Designing a minibinder against an insect papain-family peptidase

The target was a C1A peptidase domain of the papain family, from the insect group Sternorrhyncha. The site was a largely hydrophobic helix with its neighboring loop and strands.

Target sequence: MTTLFMSHSSQQIIDCSMAYGNLGCSGGSLKNTLQYLQKVGGIMQGFDYSYKAKKTLCHFKKYKAMAQVTKISILPPYDEHILKAAVALIGPISVSINASPKTFQLYSSGVYDDPECTSNTVNHAMLLIGYTKNAWILKNWWSSKWGDNGYMYLARGRDQCAVSSYAAYATILPRT

Starting binder: MEDFVDAFLALYSGMSSGERRRIISILKLNEEDLREELKDPEKKEEYIEKLRKAIKDDGLKDFLEKLEKA

Modelled complex:
């Protein structure tokens, strides 16, 4: 199983998924994004569909897509034990996150642990790629200057920032 | 090393309803009590063996392979 988010174009998502309920640069849900990708038959690499930091006209070209989404799978909500097993056994998991706290937006290093990052709302998506004993390892797409070279280490065990509330993954096949 | 129950539930929850019904039928589990039915470590090998016998060459083979690694 190949991970959906390695080297793949976030600009394609920004430009092309609004019909599925996403909001371009202002945000989008993980579910809407995966449904979009499943319907259109794939995602292009970032090299072929470069990031522009703004919404542009959709220029998806299916013949350049690297991977095809064949299935979307939703994990049980609110269970960090299942989430841990999922990332270990399946691979990277897409998670929804409460990114509202200023401390989240200004995060630069260390294990993020802020009681104001509650689990009662989500407004952002990140890629869960692994964990340490104390933290989830999340990849963000805001740039390499945010966080720890574009990554966050988020304290585990308390569903902080709603990390286990809306987790999902795609089953993909490489295109020919 | 992942807990067998957590691994089973992580993989099982990602399946279609048809796939889930097939797993329940093969293992003769009560879907309402999965955590309780899966807790017995002595039954882990029995469940894996039943799956090996029933799953030959279809989409559930990946489920079995990942579950065996747990």
């Amino acid at each position: 199983m190949t991970t959906l988010f390695m080297s793949h174009s976030s600009q394609q998502i920004i430009d092309c998924s609004m019909a599925y309920g996403n909001l371009g640069c202002s945000g989008g849900s993980l579910k809407n994004t995966l449904q979009y990708l499943q319907k259109v038959g794939g995602i292009m690499q970032g090299f072929d569909y470069s990031y522009k930091a703004k919404k542009t006209l959709c220029h998806f070209k299916k013949y350049k897509a690297m991977a095809q989404v064949t299935k979307i799978s939703i994990l049980p909500p609110y269970d960090e034990h299942i989430l841990k097993a999922a990332v270990a056994l399946i691979g990277p998991i897409s998670v929804s996150i409460n990114a509202s706290p200023k401390t989240f937006q200004l995060y630069s290093s260390g294990v993020y642990d802020d009681p104001e990052c509650t689990s009662n709302t989500v407004n952002h998506a990140m890629l869960l790629i692994g964990y340490t004993k104390n933290a989830w390892i999340l990849k963000n797409w805001w740039s390499s200057k945010w966080g720890d070279n574009g990554y966050m280490y988020l304290a585990r065990g308390r569903d902080q920032c709603a990390v286990s509330s809306y987790a999902a993954y795609a089953t993909i096949l490489p295109r020919t | 090393m992942e807990d067998f129950v957590d691994a089973f539930l992580a993989l099982y929850s990602g399946m279609s309803s048809g796939e889930r019904r097939r797993i329940i039928s093969i293992l003769k589990l009560n879907e309402e009590d999965l955590r309780e039915e899966l807790k017995d470590p002595e039954k882990k090998e029995e469940y894996i063996e039943k799956l090996r016998k029933a799953i030959k060459d279809d989409g559930l083979k990946d489920f079995l392979e990942k579950l065996e690694k747990a």

All structures and binding effects described here were predicted by computer, not measured in a laboratory. Each variant was compared with its parent, the best design up to that point. Mutations were always in the 70-residue binder, and residues numbered above 70 belong to the target.

1. The first variant had leucine in place of Ala7, tyrosine in place of Leu11 and phenylalanine in place of Lys66. Ala7 had grazed Ala85 and Leu89, Leu11 had rested on Ile90, and Lys66 on Leu89. Computed binding fell sharply. No reliable complex emerged, perhaps because the added bulk crowded this patch.

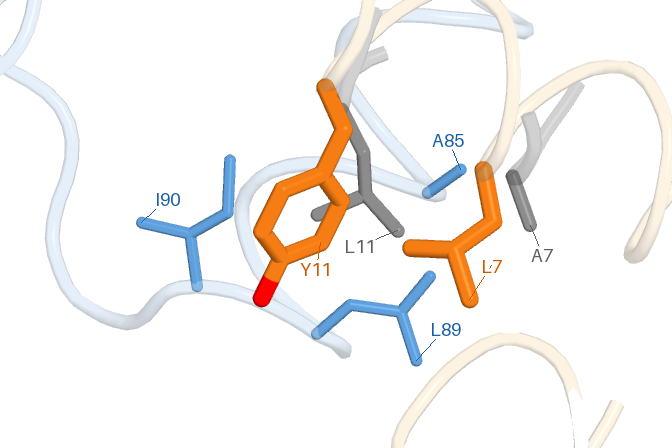
Tyr11 and Leu7 overlaid on the parent's pose near Ala85, Leu89 and Ile90, with old side chains gray, new ones orange and target residues blue. Throughout, dashed lines are the polar contacts of just the one model drawn; only those that persist from model to model count as bonds in the text.

2. Next came tryptophan in place of Met15, glutamine in place of Glu19 and glutamate in place of Lys66. Met15 had brushed Lys71, Glu19 had formed a salt bridge with it, and Lys66 had contacted Leu89. The predicted effect was strongly negative. The binder's placement became uncertain, with the lost charge pairing one possible cause.

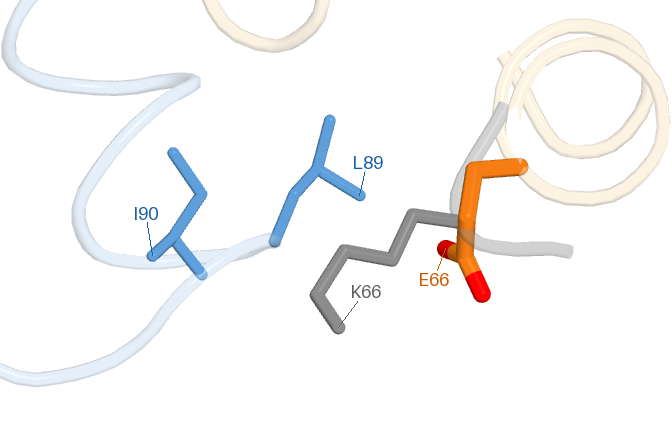
Glutamate in place of Lys66, with target Leu89 and Ile90.

3. This variant carried isoleucine in place of Glu2, serine in place of Asp6 and alanine in place of Glu37. Glu2 had a salt bridge to Lys84, a hydrogen bond to Tyr131 and contacts with Ala85 and Ala88; Asp6 lay against His81; Glu37 had no lasting partner. Computed binding went up, making this the parent. Ile2 packed against Lys84, Ala85 and Ala88, Ser6 touched His81 and Ile82, and Ala37 stayed clear. Shedding charge probably suited the nonpolar helix face, although no mutation was tested alone.

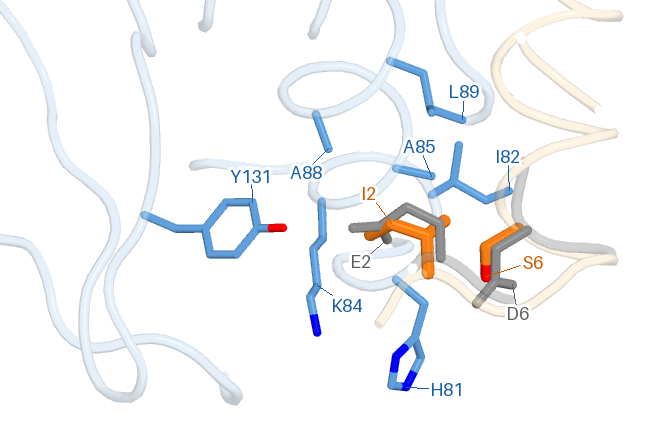
Ile2 and Ser6 with target His81, Ile82, Lys84, Ala85 and Ala88.

4. Histidine went in place of Ile2, phenylalanine in place of Leu9 and threonine in place of Ser13. The old residues had covered Lys84, Ala85 and Ala88 (position 2), Ile82 (9) and Pro76 (13). The variant scored far below the parent. Without a dependable structure, the cause remained unclear.

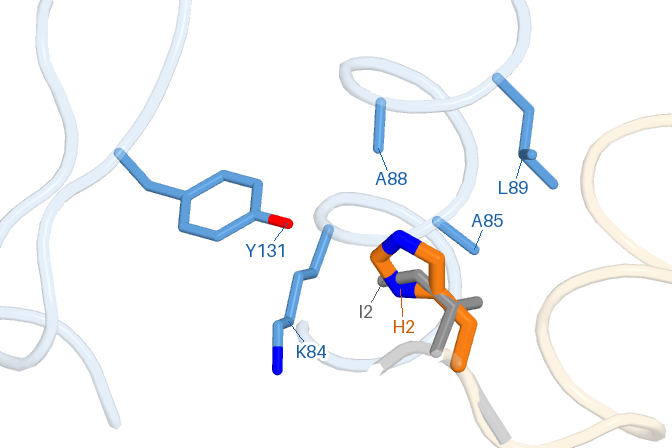
Histidine in place of Ile2, with target Lys84, Ala85 and Ala88.

5. Valine was put in place of both Met1 and Ala7, and leucine in place of Gly14. Met1 had skimmed Lys84, Ala7 had skimmed Ala85 and Leu89, and Gly14's backbone had hydrogen-bonded to Lys71 and Ser73. The combination was predicted to be highly deleterious. No convincing pose formed; glycine lets a backbone approach closely, which leucine may have prevented.

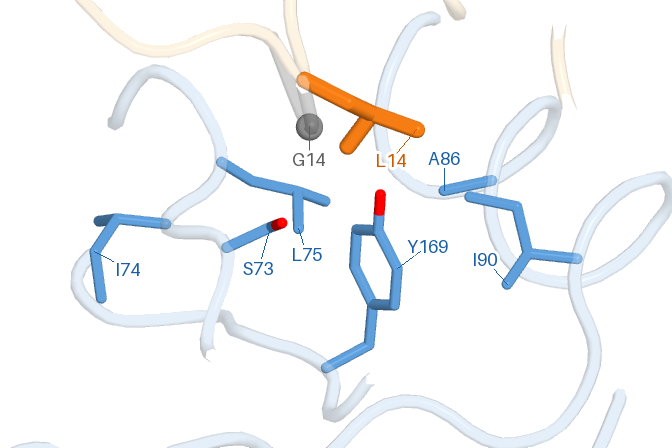
Leucine in place of Gly14, with target Ser73, Ile74, Leu75 and Tyr169.

6. Here tryptophan stood in place of Met1, glutamate in place of Ala7 and phenylalanine in place of Leu9. The first two had lightly touched the target helix, while Leu9 sat on Ile82. Computed binding dropped steeply. The docking was unreliable, possibly because Glu7 brought a charge to nonpolar Ala85 and Leu89.

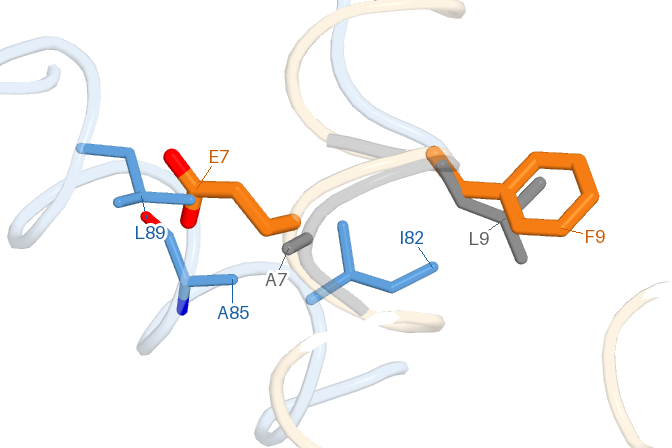
Glu7 and Phe9 superimposed on the parent's pose, with target Ile82, Ala85 and Leu89.

7. Glutamine in place of Ser13 accompanied tyrosine in place of both Ser16 and Arg35. Ser13 had contacted Pro76, Ser16 had grazed Lys71, and Arg35 had paired with Asp79. The variant scored far below its parent. Gln13 kept Pro76 and made a backbone hydrogen bond to Ser73, Tyr16 leaned on Lys71, and Tyr35 hardly reached Asp79. Binder Ala10 and Gly14 gained backbone bonds to Tyr169, but Gly14 lost its bond to Lys71 and binder Arg20 approached that lysine. Repulsion and lost pairings may have outweighed the gains.

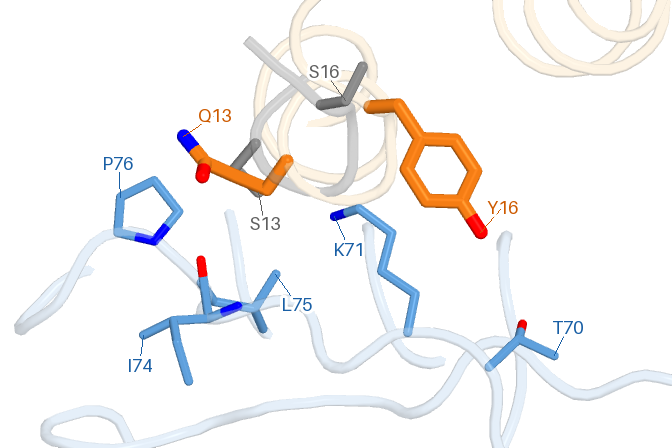
Gln13 and Tyr16 with target Lys71, Ile74, Leu75 and Pro76.

8. This variant had phenylalanine in place of Leu9, which touched Ile82, and glutamine in place of Leu11, which covered Leu89 and Ile90. The predicted effect was negative. Phe9 retained Ile82, whereas Gln11 only brushed Ile90 and Tyr169. Despite new contacts from binder Ala10, Ser13 and Lys66, losing leucine's hydrophobic packing was the likely cost.

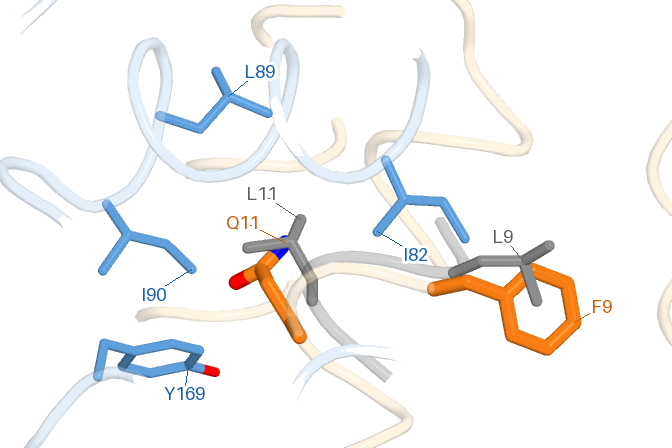
Gln11 and Phe9 with target Ile82, Leu89, Ile90 and Tyr169.

9. Aspartate went in place of Met1, which had grazed Lys84, and tryptophan in place of Tyr12, which had no regular partner. The pair was predicted to be beneficial, and the variant became the parent. Asp1 formed a backbone hydrogen bond with Lys84, while Trp12 stayed off the target. Binder Ser13 shifted from Pro76 to Leu75, and Gly14 bonded to Tyr169. An acid beside the lysine plausibly helped, though tryptophan may have acted indirectly.

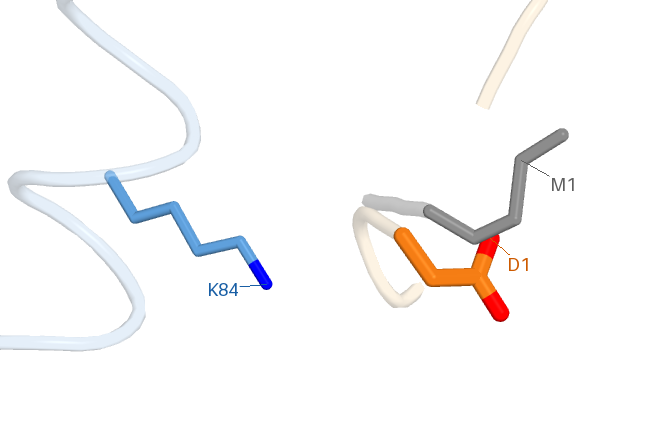
Aspartate in place of Met1, with target Lys84.

10. Methionine in place of Leu34 and alanine in place of Glu42 altered two positions without steady target contacts. The result was predicted to be neutral, and the parent stayed. Neither replacement engaged the target, which probably explained why.

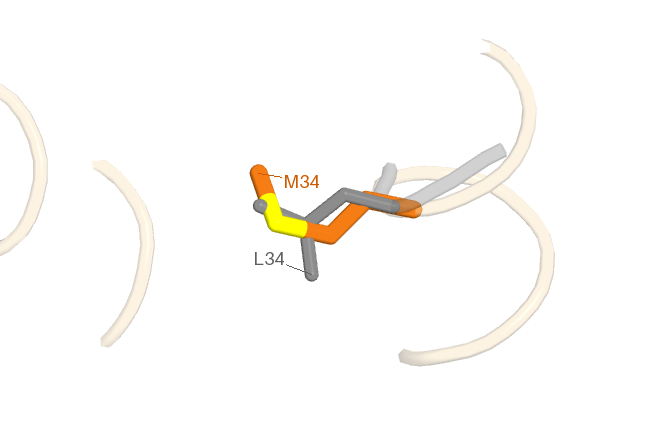
Methionine in place of Leu34, with no target residue near enough to draw.

11. Phenylalanine was tried in place of Leu11, then resting on Leu89, with valine in place of Arg35, the salt-bridge partner of Asp79. Computed binding went far down. Phe11 touched both Leu89 and Ile90, while Val35 left Asp79 unpaired. An ill-fitting ring or the missing bridge could have been responsible.

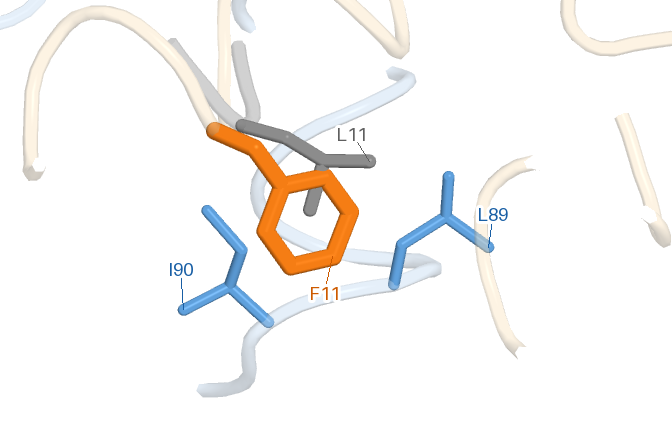
Phenylalanine in place of Leu11, with target Leu89 and Ile90.

12. This variant put methionine in place of Asp1, serine in place of Ile2 and valine in place of Ala7. Asp1 had bonded to Lys84, Ile2 had covered Lys84, Ala85 and Ala88, and Ala7 had skimmed Ala85 and Leu89. The predicted effect was severely negative. Met1 moved to Ile82, Ser2 held no steady contact, and Val7 met Leu89 while binder Leu11 lost it. Weaker anchoring of the amino terminus may have let the binder slip.

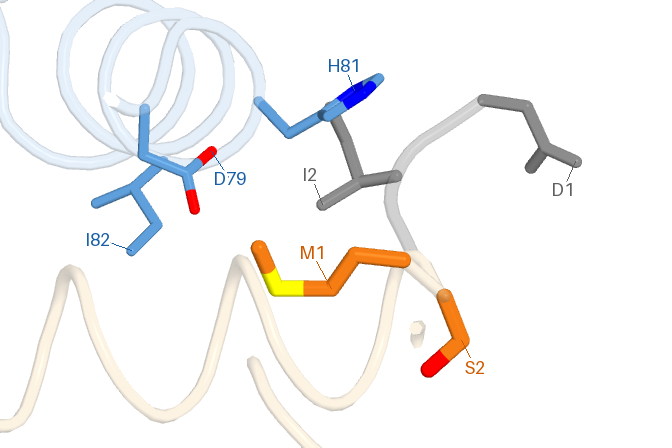
Ser2 and Met1 near target Asp79, His81 and Ile82, with the parent overlaid on the new pose.

13. Tyrosine went in place of Val5, methionine in place of Leu9 and leucine in place of Met15. Only Leu9 had a steady partner, Ile82. The variant scored above the parent and replaced it. Met9 spanned Pro76 and Ile82, Tyr5 grazed Ile82, and Leu15 made no lasting contact. Flexible methionine may have fitted that surface better, though it was not tested alone. The gain came despite Ile2 leaving Lys84 and Ala88 and the Arg35 bridge to Asp79 disappearing, so that bridge seemed dispensable here.

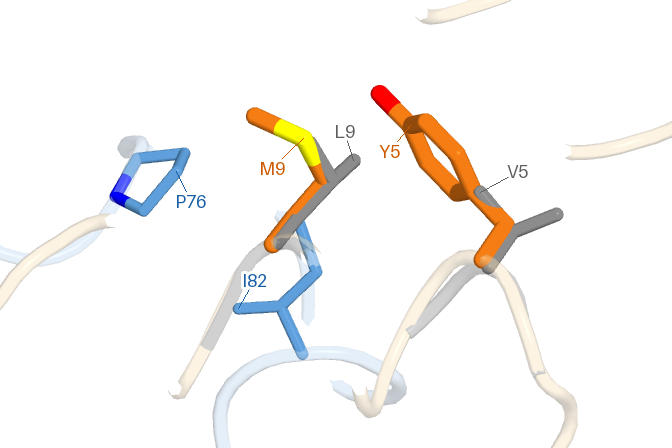
Met9 and Tyr5 with target Pro76 and Ile82.

14. Lysine in place of Glu32 and methionine in place of Leu34 changed residues that did not regularly meet the target. Computed binding held about level, and the parent was kept. Both stayed outside the interface, which presumably made even a charge reversal tolerable.

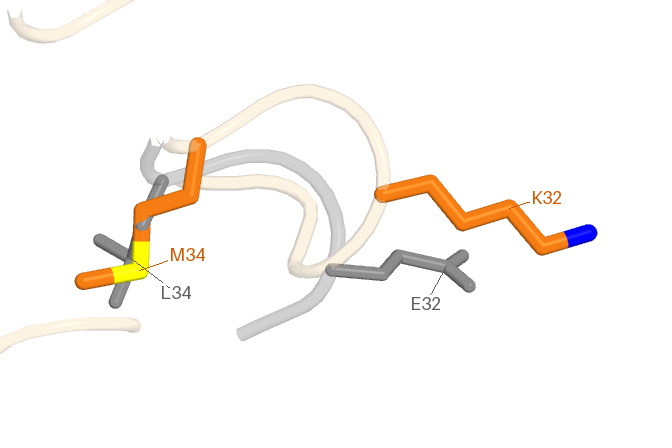
Lys32 and Met34, with no target residue close enough to show.

15. Tyrosine in place of Asp1 came with aspartate in place of Met9 and phenylalanine in place of Leu11. Asp1 now held Lys84 by both a backbone hydrogen bond and a salt bridge, Met9 covered Pro76 and Ile82, and Leu11 touched Leu89. The set was predicted to be strongly deleterious. No trustworthy complex formed; removing a charge pair and setting an acid against nonpolar residues were both plausible causes.

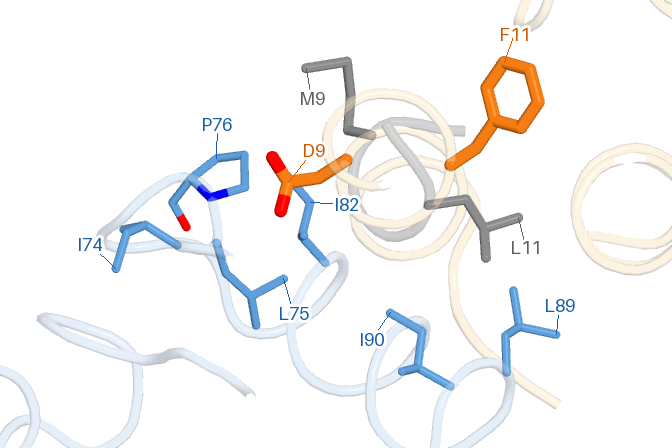
Asp9 and Phe11 laid over the parent's pose, with target Pro76, Ile82, Leu89 and Ile90.

16. Asparagine went in place of both Ser6 and Ala10, and leucine in place of Ala7. Ser6 had contacted His81 and Ile82, Ala10 had sat on Ala85 and Ala86, and Ala7 had brushed Ala85 and Leu89. Computed binding plunged. The pose was uncertain, perhaps because larger side chains held the two helices apart.

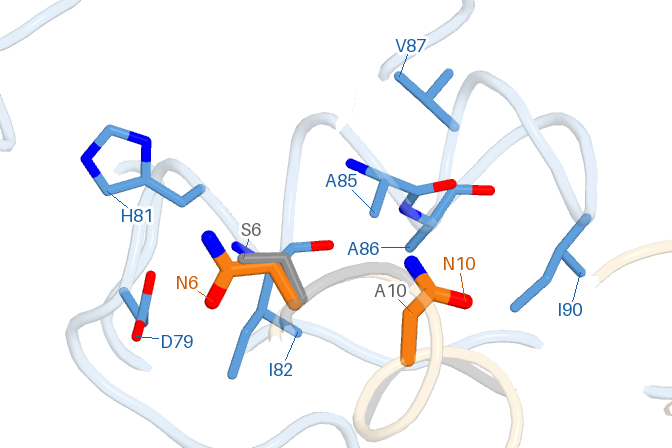
Asn10 and Asn6 superimposed on the parent's pose, with target His81, Ile82, Ala85 and Ala86.

The best design was variant 13, which included the mutations of variants 3 and 9. It scored far above the start, with a confidently modelled interface.

Final binder: DIDFYSAFMALWSGLSSGERRRIISILKLNEEDLREALKDPEKKEEYIEKLRKAIKDDGLKDFLEKLEKA

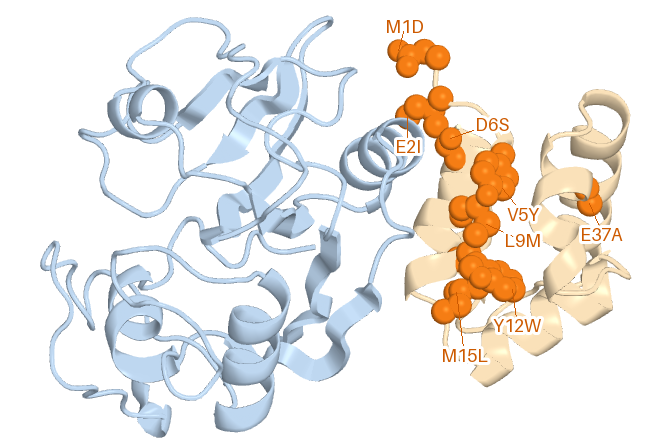
The final complex, with the target pale blue, the binder pale orange and side chains differing from the start as orange spheres.

The predictions favored a binder whose amino terminus and first helix carried the interface. They favored an acid at position 1 beside target Lys84, and hydrophobic, nonaromatic side chains at 2 (on Ala85), 9 (on Pro76 and Ile82) and 11 (on Leu89). Small residues suited the close approaches: Ser6 at His81 and Ile82, Ala7 and Ala10 along the target helix, Ser13 at Leu75, and Gly14, whose backbone bonded to Lys71 and Tyr169.

The predictions argued against enlarging those small residues, putting rings at 9 or 11, and bringing polar or charged groups onto the nonpolar patches. Because mutations always came in groups, these preferences remained inferences.